A lone histidine interrupts a run of acidic residues along one strand of our target, a bacterial Pleckstrin homology domain-containing protein from the Terrabacteria group. A 72-residue minibinder lays two helices across this strand and its neighbours. Every structure and binding effect here is computed, and none has been measured.

Target sequence: MAKFEADLTGNLDHFKKYLKNEILNGSVSASFEDEHEEEINGVRCCTMVYERYSYMGGNRVSLNVTILEYEGELRLTAITSGGSQAMFFKLNTFGEEAFLEKLEEAVKAYKCRHTRMISG

Starting binder sequence: SEEEEIADAIDDLLLRALRRSMRIVRRHLKKQGPGDPPSIHSLKRNLADLEELAEAARERKRERAARRAARQ

Predicted structure:
Amino acid sequence: MAKFEADLTGNLDHFKKYLKNEILNGSVSASFEDEHEEEINGVRCCTMVYERYSYMGGNRVSLNVTILEYEGELRLTAITSGGSQAMFFKLNTFGEEAFLEKLEEAVKAYKCRHTRMISG
Amino acid sequence: SEEEEIADAIDDLLLRALRRSMRIVRRHLKKQGPGDPPSIHSLKRNLADLEELAEAARERKRERAARRAARQ
Repeated sequence: MAKFEADLTGNLDHFKKYLKNEILNGSVSASFEDEHEEEINGVRCCTMVYERYSYMGGNRVSLNVTILEYEGELRLTAITSGGSQAMFFKLNTFGEEAFLEKLEEAVKAYKCRHTRMISG
Repeated sequence: SEEEEIADAIDDLLLRALRRSMRIVRRHLKKQGPGDPPSIHSLKRNLADLEELAEAARERKRERAARRAARQ
């Protein structure tokens, strides 16, 4: 299973918009599939699903993103399809890792920007 | 306690989110043509991973409920 988790402080609505832009603008083949939000006892949850065409594998990769927020604390979990199953030539695994690497870079950049607050 | 209520809310929301994601993955599986086995394997693996996460959340809820019952 290809999975990425991150904890950060921030506003869910702001972080969500940022992630959507990074996911869609970071790939020529990514498409938005669904989004849903719920709240229970002050805990907010946003789920987003994206699909990306893997050029290297000639197939489609699913990205499922869940973001939980409580009192300004966020927890992100992202899962891509095609974890450990060996495919012919292993092309799916390569595409999935690249997708997660870009997401991880985007999250790191967001955290760095909001830690400094000042222009850099 | 408040911490247990928040943990229950987190797992409840996670379960709802996971069930929604699984529904979407199943929809994509139905759209796959017979000539795309790598995408089918990837989607089936993703579904299995989502199910595993859902079971972990249910188990955490059961454990918290058992601890509350033992304190009463």

Substitutions are always in the binder, and each mutant is compared with the working design, the best one so far.

What happens with L to Y at position 43, where the second helix only grazes target S62 and S81?

Result: Predicted affinity rises sharply, and this mutant becomes the working design. Y43 packs against target E51 and hydrogen-bonds to it, while binder H28, S42 and R45 gain hydrogen bonds. The longer, hydroxyl-tipped side chain probably reaches a polar partner that leucine cannot use.

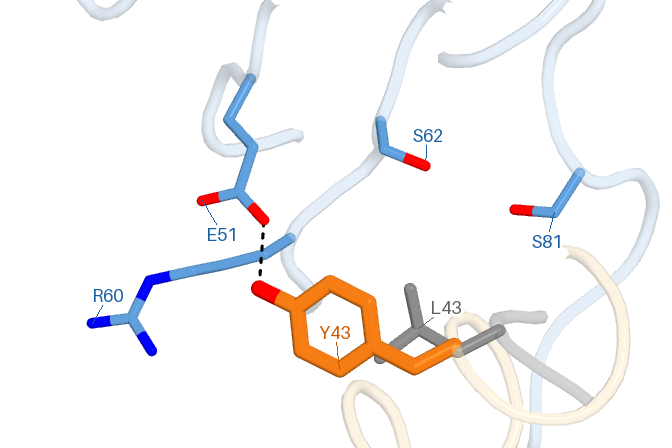
L to Y at position 43 near target E51, R60, S62 and S81, with the old side chain gray, the new one orange and target residues blue. Throughout, dashed lines are the polar contacts of just the one model drawn; the description keeps to bonds found in a majority of the models.

How about R to L at position 16, where the first helix's arginine packs on target E38 and forms a salt bridge with it?

Result: The substitution is predicted to weaken binding. Leucine still packs on E38 but carries no charge, so the lost salt bridge is the likely cost.

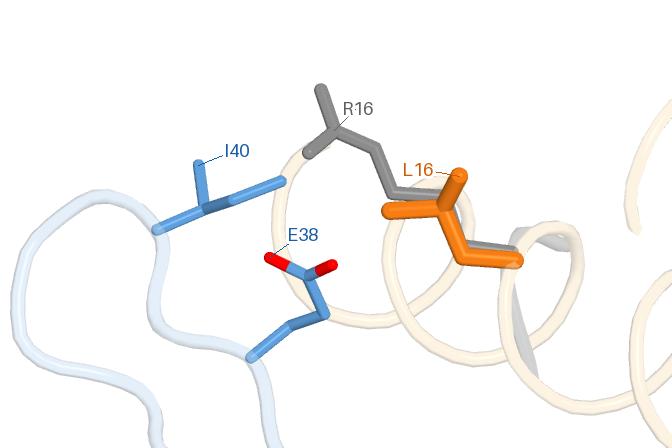
R to L at position 16, beside target E38 and I40.

What if we combine L to V at position 13, N to E at 46 and L to M at 53? Binder L13 rests on target E38, E39, I40, V43 and C45; N46 hydrogen-bonds to target N64; L53 touches target M1 and I79.

Result: Predicted binding is greatly reduced. V13 no longer reaches target E38, E46 bonds to target S62 instead, and M53 trades target M1 for T77. Shorter reach and added negative charge near an acidic surface may both hurt, but we cannot separate them.

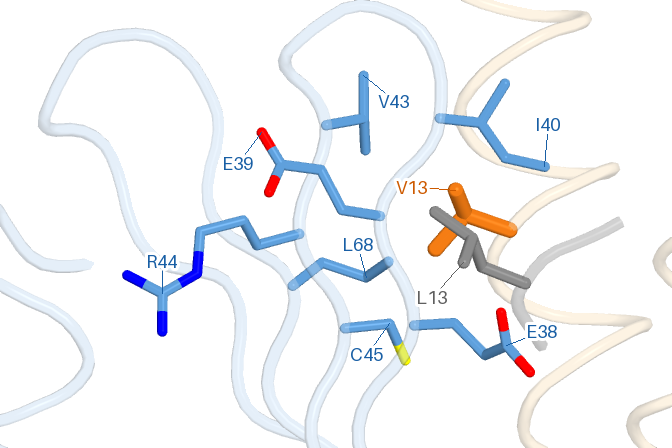
L to V at position 13, near target E38, I40, V43 and C45.

What does R to K at position 20 do? This arginine forms a salt bridge with target D34, and both packs on and hydrogen-bonds to the strand's histidine, target H36.

Result: The mutant is predicted to bind more weakly. Lysine keeps only the packing on H36. Its single amino group seems less able than arginine's broad tip to serve two partners.

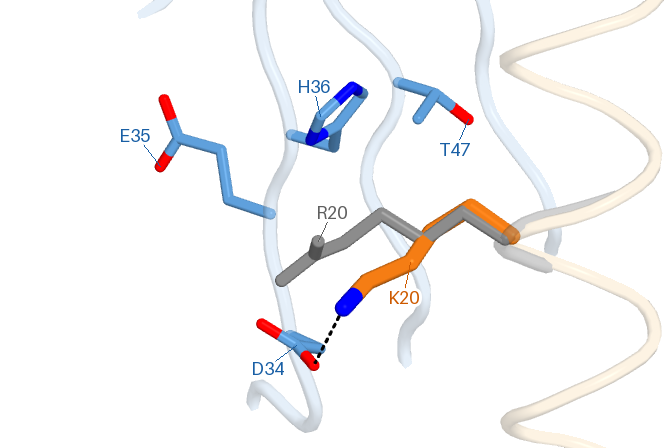
R to K at position 20, facing target D34 and H36.

Suppose R to K at position 20 comes with E to V at 5 and Y to F at 43? Binder E5 barely reaches target N41, and Y43 hydrogen-bonds to target E51.

Result: Predicted affinity falls. K20 holds the D34 salt bridge this time but again lacks the H36 hydrogen bond, and V5 stays peripheral. F43 packs on target E51 and S62 with no hydroxyl to donate. Either missing hydrogen bond could contribute.

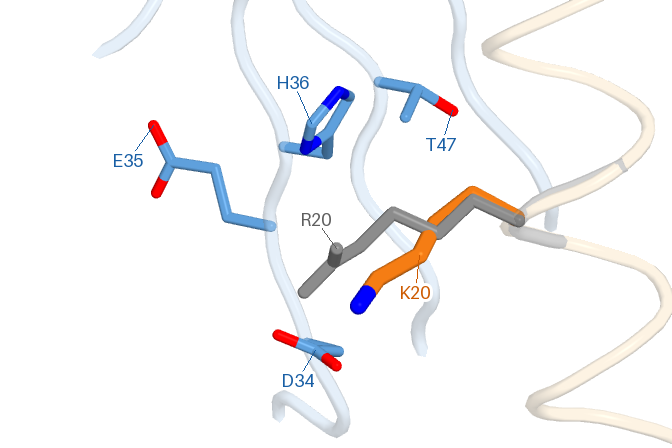
R to K at position 20, with target D34, E35, H36 and T47.

What follows from L to F at position 13, A to S at 17 and V to L at 25? Binder L13 covers the patch around target V43, A17 touches target T47, and V25 skims target S62 and N64.

Result: The set is predicted to be strongly deleterious, and the binder shifts. F13 leaves target I40 and V43 for T66 and L68, S17 hydrogen-bonds to target T47, N64 and T66, and L25 meets target S81. Binder L14, R16 and I24 lose packing, which may outweigh those gains.

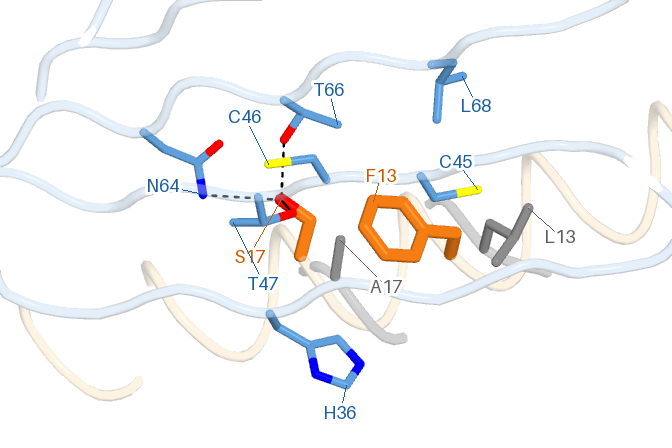
L to F at position 13 and A to S at 17, near target C45, T47, N64, T66 and L68.

Where do R to E at position 16, Q to V at 32 and S to L at 39 take us? Binder R16 pairs with target E38, Q32 hydrogen-bonds to target R60, and S39 bonds to R60's backbone.

Result: Predicted binding is much weaker, and no reliable pose emerges. Glutamate facing E38 should be repelled, and neither hydrophobic replacement can hydrogen-bond, though these explanations remain conjecture.

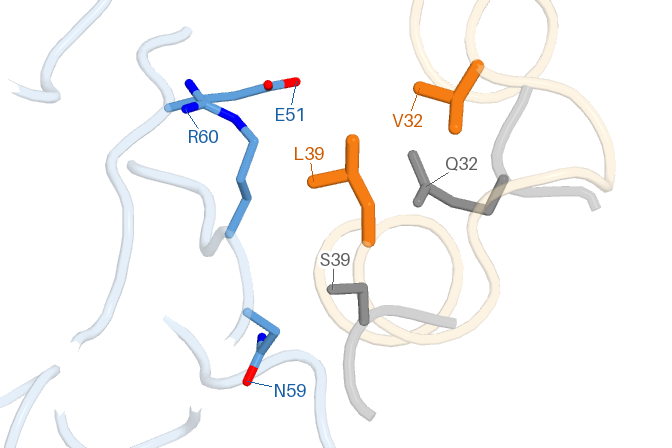
S to L at position 39 and Q to V at 32, near target E51, N59 and R60.

And R to Y at position 20, replacing the arginine that spans target D34 and H36?

Result: Predicted binding is essentially unchanged, so the working design stays. Y20 hydrogen-bonds to target D34 and the backbone of E35, and packs along D34, E35 and H36. These contacts apparently offset the lost charge.

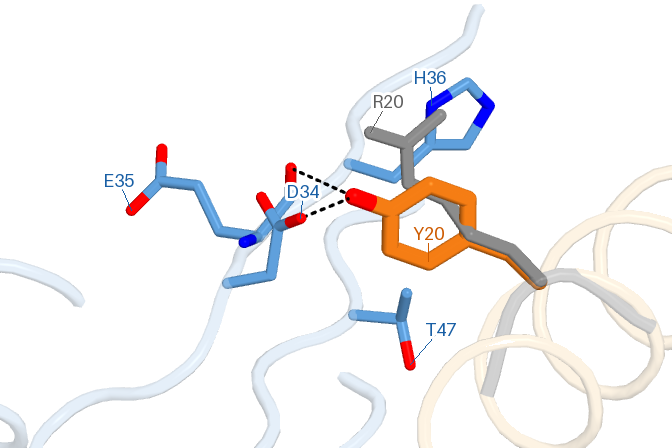
R to Y at position 20, alongside target D34, E35 and H36.

What about S to L at position 39, R to A at 45 and N to A at 46? The old side chains hydrogen-bond to the target at the R60 backbone, the G82 and G83 backbone, and N64, respectively.

Result: The mutant is predicted to bind far more weakly. All those bonds vanish, and the replacements make little contact. Binder S42 picks up target G82 and G83, but R20 loses its salt bridge. This face probably depends on polar side chains.

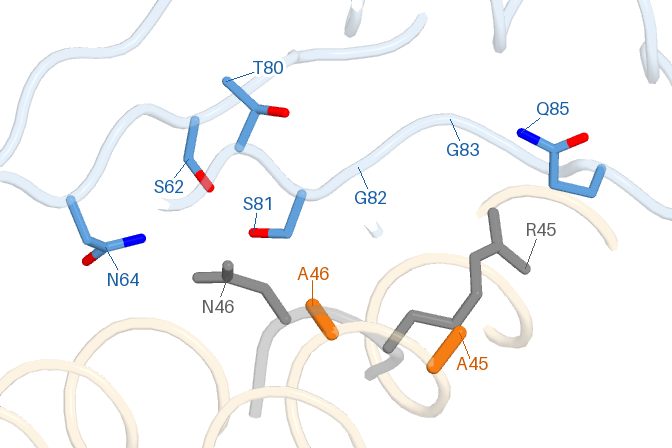
R to A at position 45 and N to A at 46, near target N64, S81, G82 and G83.

How does the same face take S to W at position 42, R to L at 45 and N to L at 46? Binder S42 hydrogen-bonds to target S81 and the R60 backbone, beside the bonds from R45 and N46.

Result: Predicted affinity drops steeply, with no trustworthy pose. Tryptophan may crowd the space serine occupied, and leucines cannot replace the hydrogen bonds.

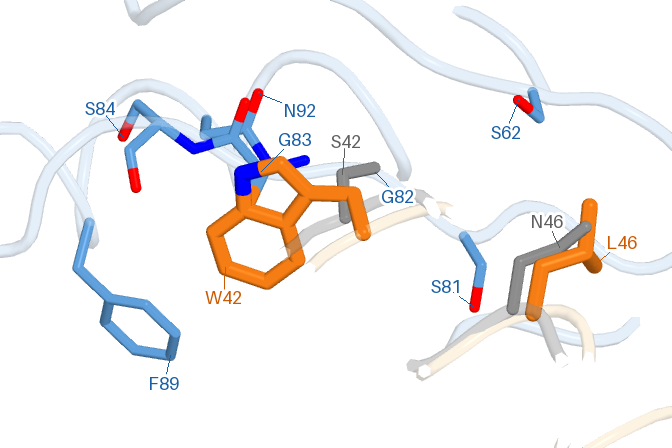
S to W at position 42 and N to L at 46, near target S62, S81, G82 and G83.

What comes of L to F at position 14, R to Y at 16 and L to V at 53? Binder L14 packs on target L68, R16 pairs with target E38, and L53 lies on target M1 and I79.

Result: Together they are predicted to weaken binding greatly, and the binder cannot be placed with confidence. Removing the charge at 16 plausibly contributes, as it seemed to with leucine.

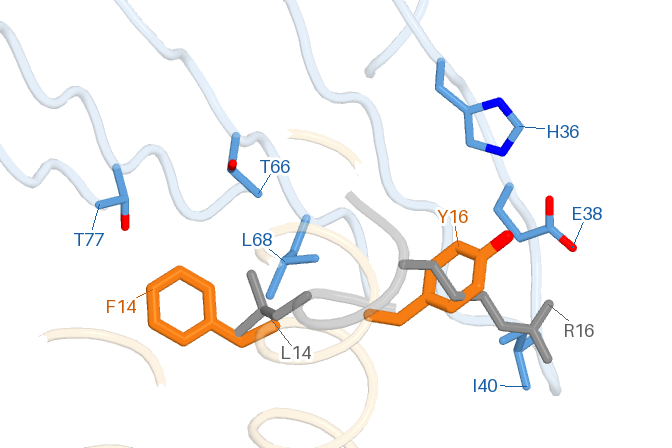
L to F at position 14 and R to Y at 16, near target E38, T66 and L68.

What should we expect from A to L at position 9, I to A at 10 and D to V at 49? These touch target I40, target V43 and L68, and target M1, respectively.

Result: Predicted binding is severely reduced, again without a dependable pose. Leucine might crowd I40 while alanine leaves a gap over V43, but no single cause is isolated.

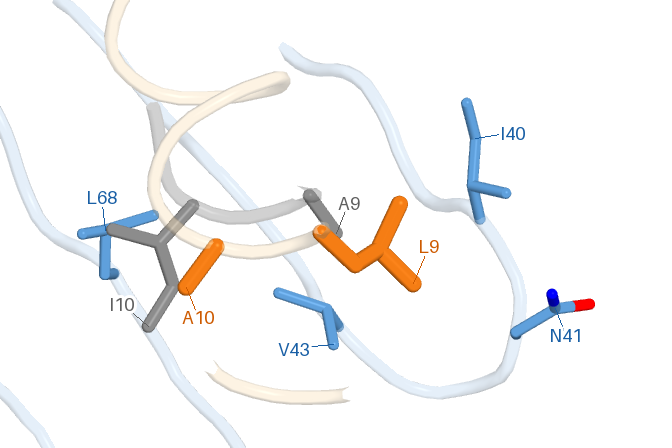
A to L at position 9 and I to A at 10, near target I40, V43 and L68.

What of I to V at position 24, H to R at 28 and H to A at 41? Binder I24 packs on target D34 and V49, H28 touches target E51 and hydrogen-bonds to E33, and H41 bonds to target Q85.

Result: Predicted binding is improved, and all three substitutions enter the working design. V24 keeps the same partners, A41 loses contact, and R28 forms a salt bridge with target E51 despite the nearby positive charge of target R60. That bridge may help, though it is never tested alone.

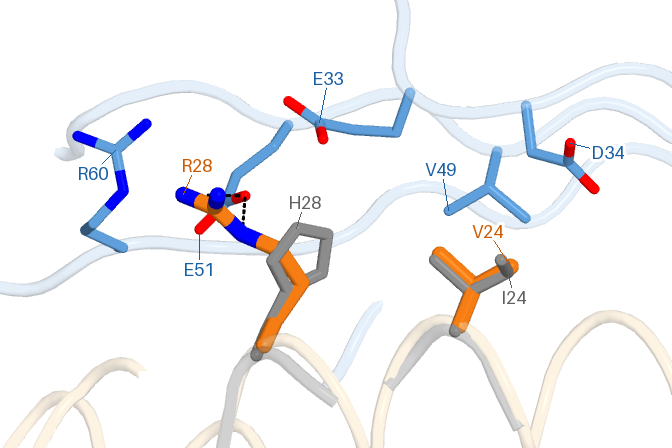
H to R at position 28 and I to V at 24, near target E33, D34, V49 and E51.

What happens with I to V at position 6, S to D at 21 and R to K at 28? Binder I6 packs on target V43 and Y70, S21 hydrogen-bonds to target T47, and R28 pairs with target E51.

Result: Predicted affinity falls a long way, and no convincing pose remains. Aspartate pressed against an acidic sheet is one suspect, but there are no contacts to confirm it.

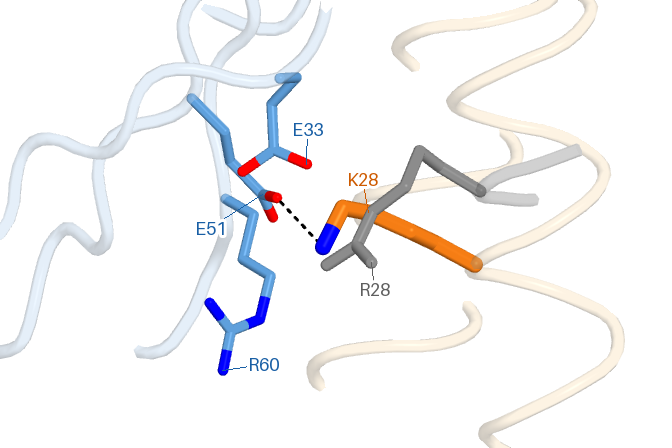
R to K at position 28, near target E33, E51 and R60.

What does P to G at position 38 do, where the second helix just brushes target G58 and N59?

Result: The substitution is predicted to be about neutral and is not kept. Glycine only grazes N59, suggesting that this edge contributes little.

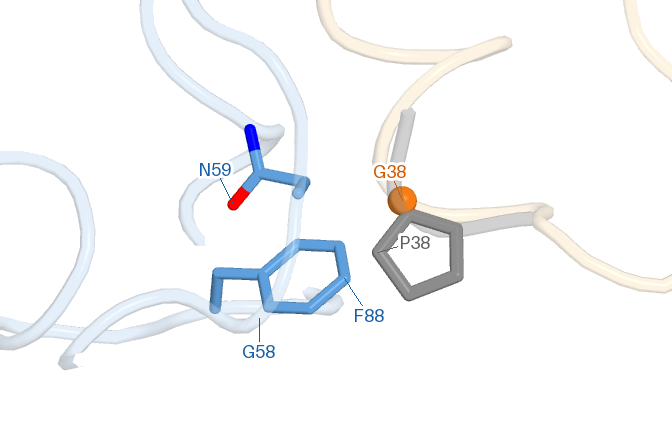
P to G at position 38, near target G58, N59 and F88.

How do A to M at position 17, L to F at 18 and R to Y at 20 fare? Binder A17 touches target T47, L18 has no lasting contact, and R20 spans target D34 and H36.

Result: The mutant is predicted to bind more tightly and becomes the working design. M17 extends over target H36, E38, C45, C46, T47 and T66, while F18 only skims T66. Y20 hydrogen-bonds to target D34, and binder R27 gains a salt bridge there. Since Y20 alone was neutral earlier, methionine filling space is a plausible but unproven explanation.

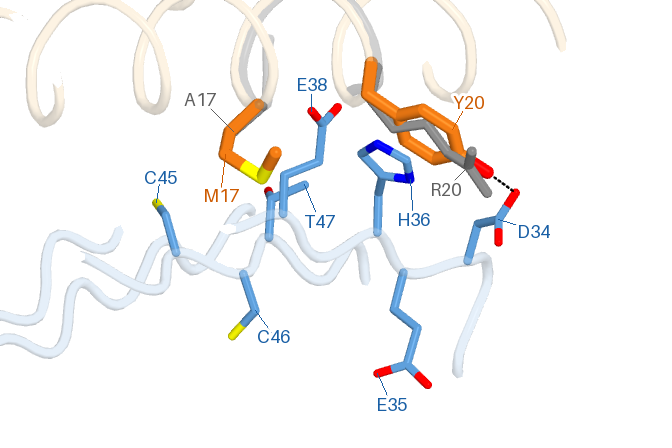
A to M at position 17 and R to Y at 20, near target D34, H36, C45 and T47.

What about I to V at position 6, R to S at 28 and L to F at 53? Binder I6 touches target V43 and Y70, R28 now forms salt bridges with target E33 and E51, and L53 covers target M1 and I79.

Result: Predicted binding barely moves, and the working design stands. V6 keeps only Y70, S28 hydrogen-bonds to E51, and F53 adds target T77. Either gains balance losses, or the salt bridges at 28 matter less than they appear to.

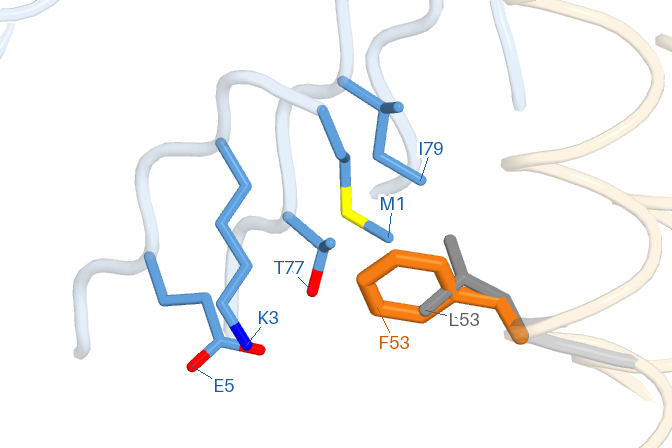
L to F at position 53, near target M1, T77 and I79.

The best design overall therefore carries M17, F18, Y20, V24, R28, A41 and Y43. It has a confidently modelled interface and is predicted to bind far more tightly than the start.

Final binder sequence: SEEEEIADAIDDLLLRMFRYSMRVVRRRLKKQGPGDPPSIASYKRNLADLEELAEAARERKRERAARRAARQ

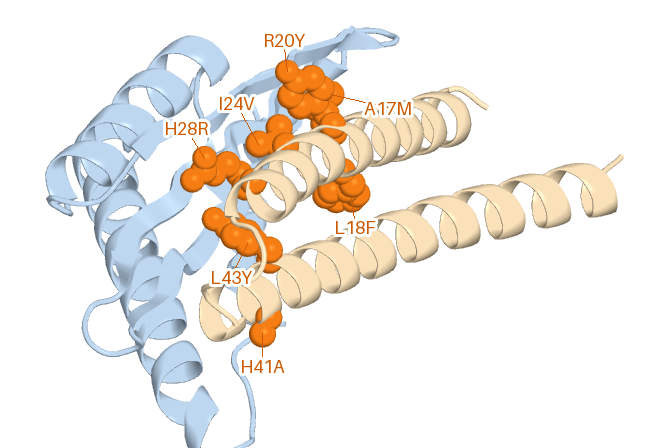
The final complex, with the target pale blue, the binder pale orange and side chains that differ from the start as orange spheres.

So what does this target want? Along the first helix, the predictions favor aliphatic side chains at binder positions 6, 10, 13 and 14 over target V43, L68 and their neighbours, a small residue at 9, and methionine at 17, although that evidence comes from combined substitutions. The acidic strands favor hydrogen-bond donors: arginine at 16 for target E38, arginine or tyrosine at 20 for target D34 and H36, and tyrosine at 43 for target E51, the clearest single gain. Arginine at 28 fits there too, but seems replaceable.

On the second helix, the predictions favor keeping polar S39, S42, R45 and N46 against target R60, N64 and the S81 to G83 stretch, with a sizeable hydrophobic residue at 53 over target I79. They argue against lysine at 20, losing the positive charge at 16, adding acidic residues to the binding face, and turning that polar cluster hydrophobic.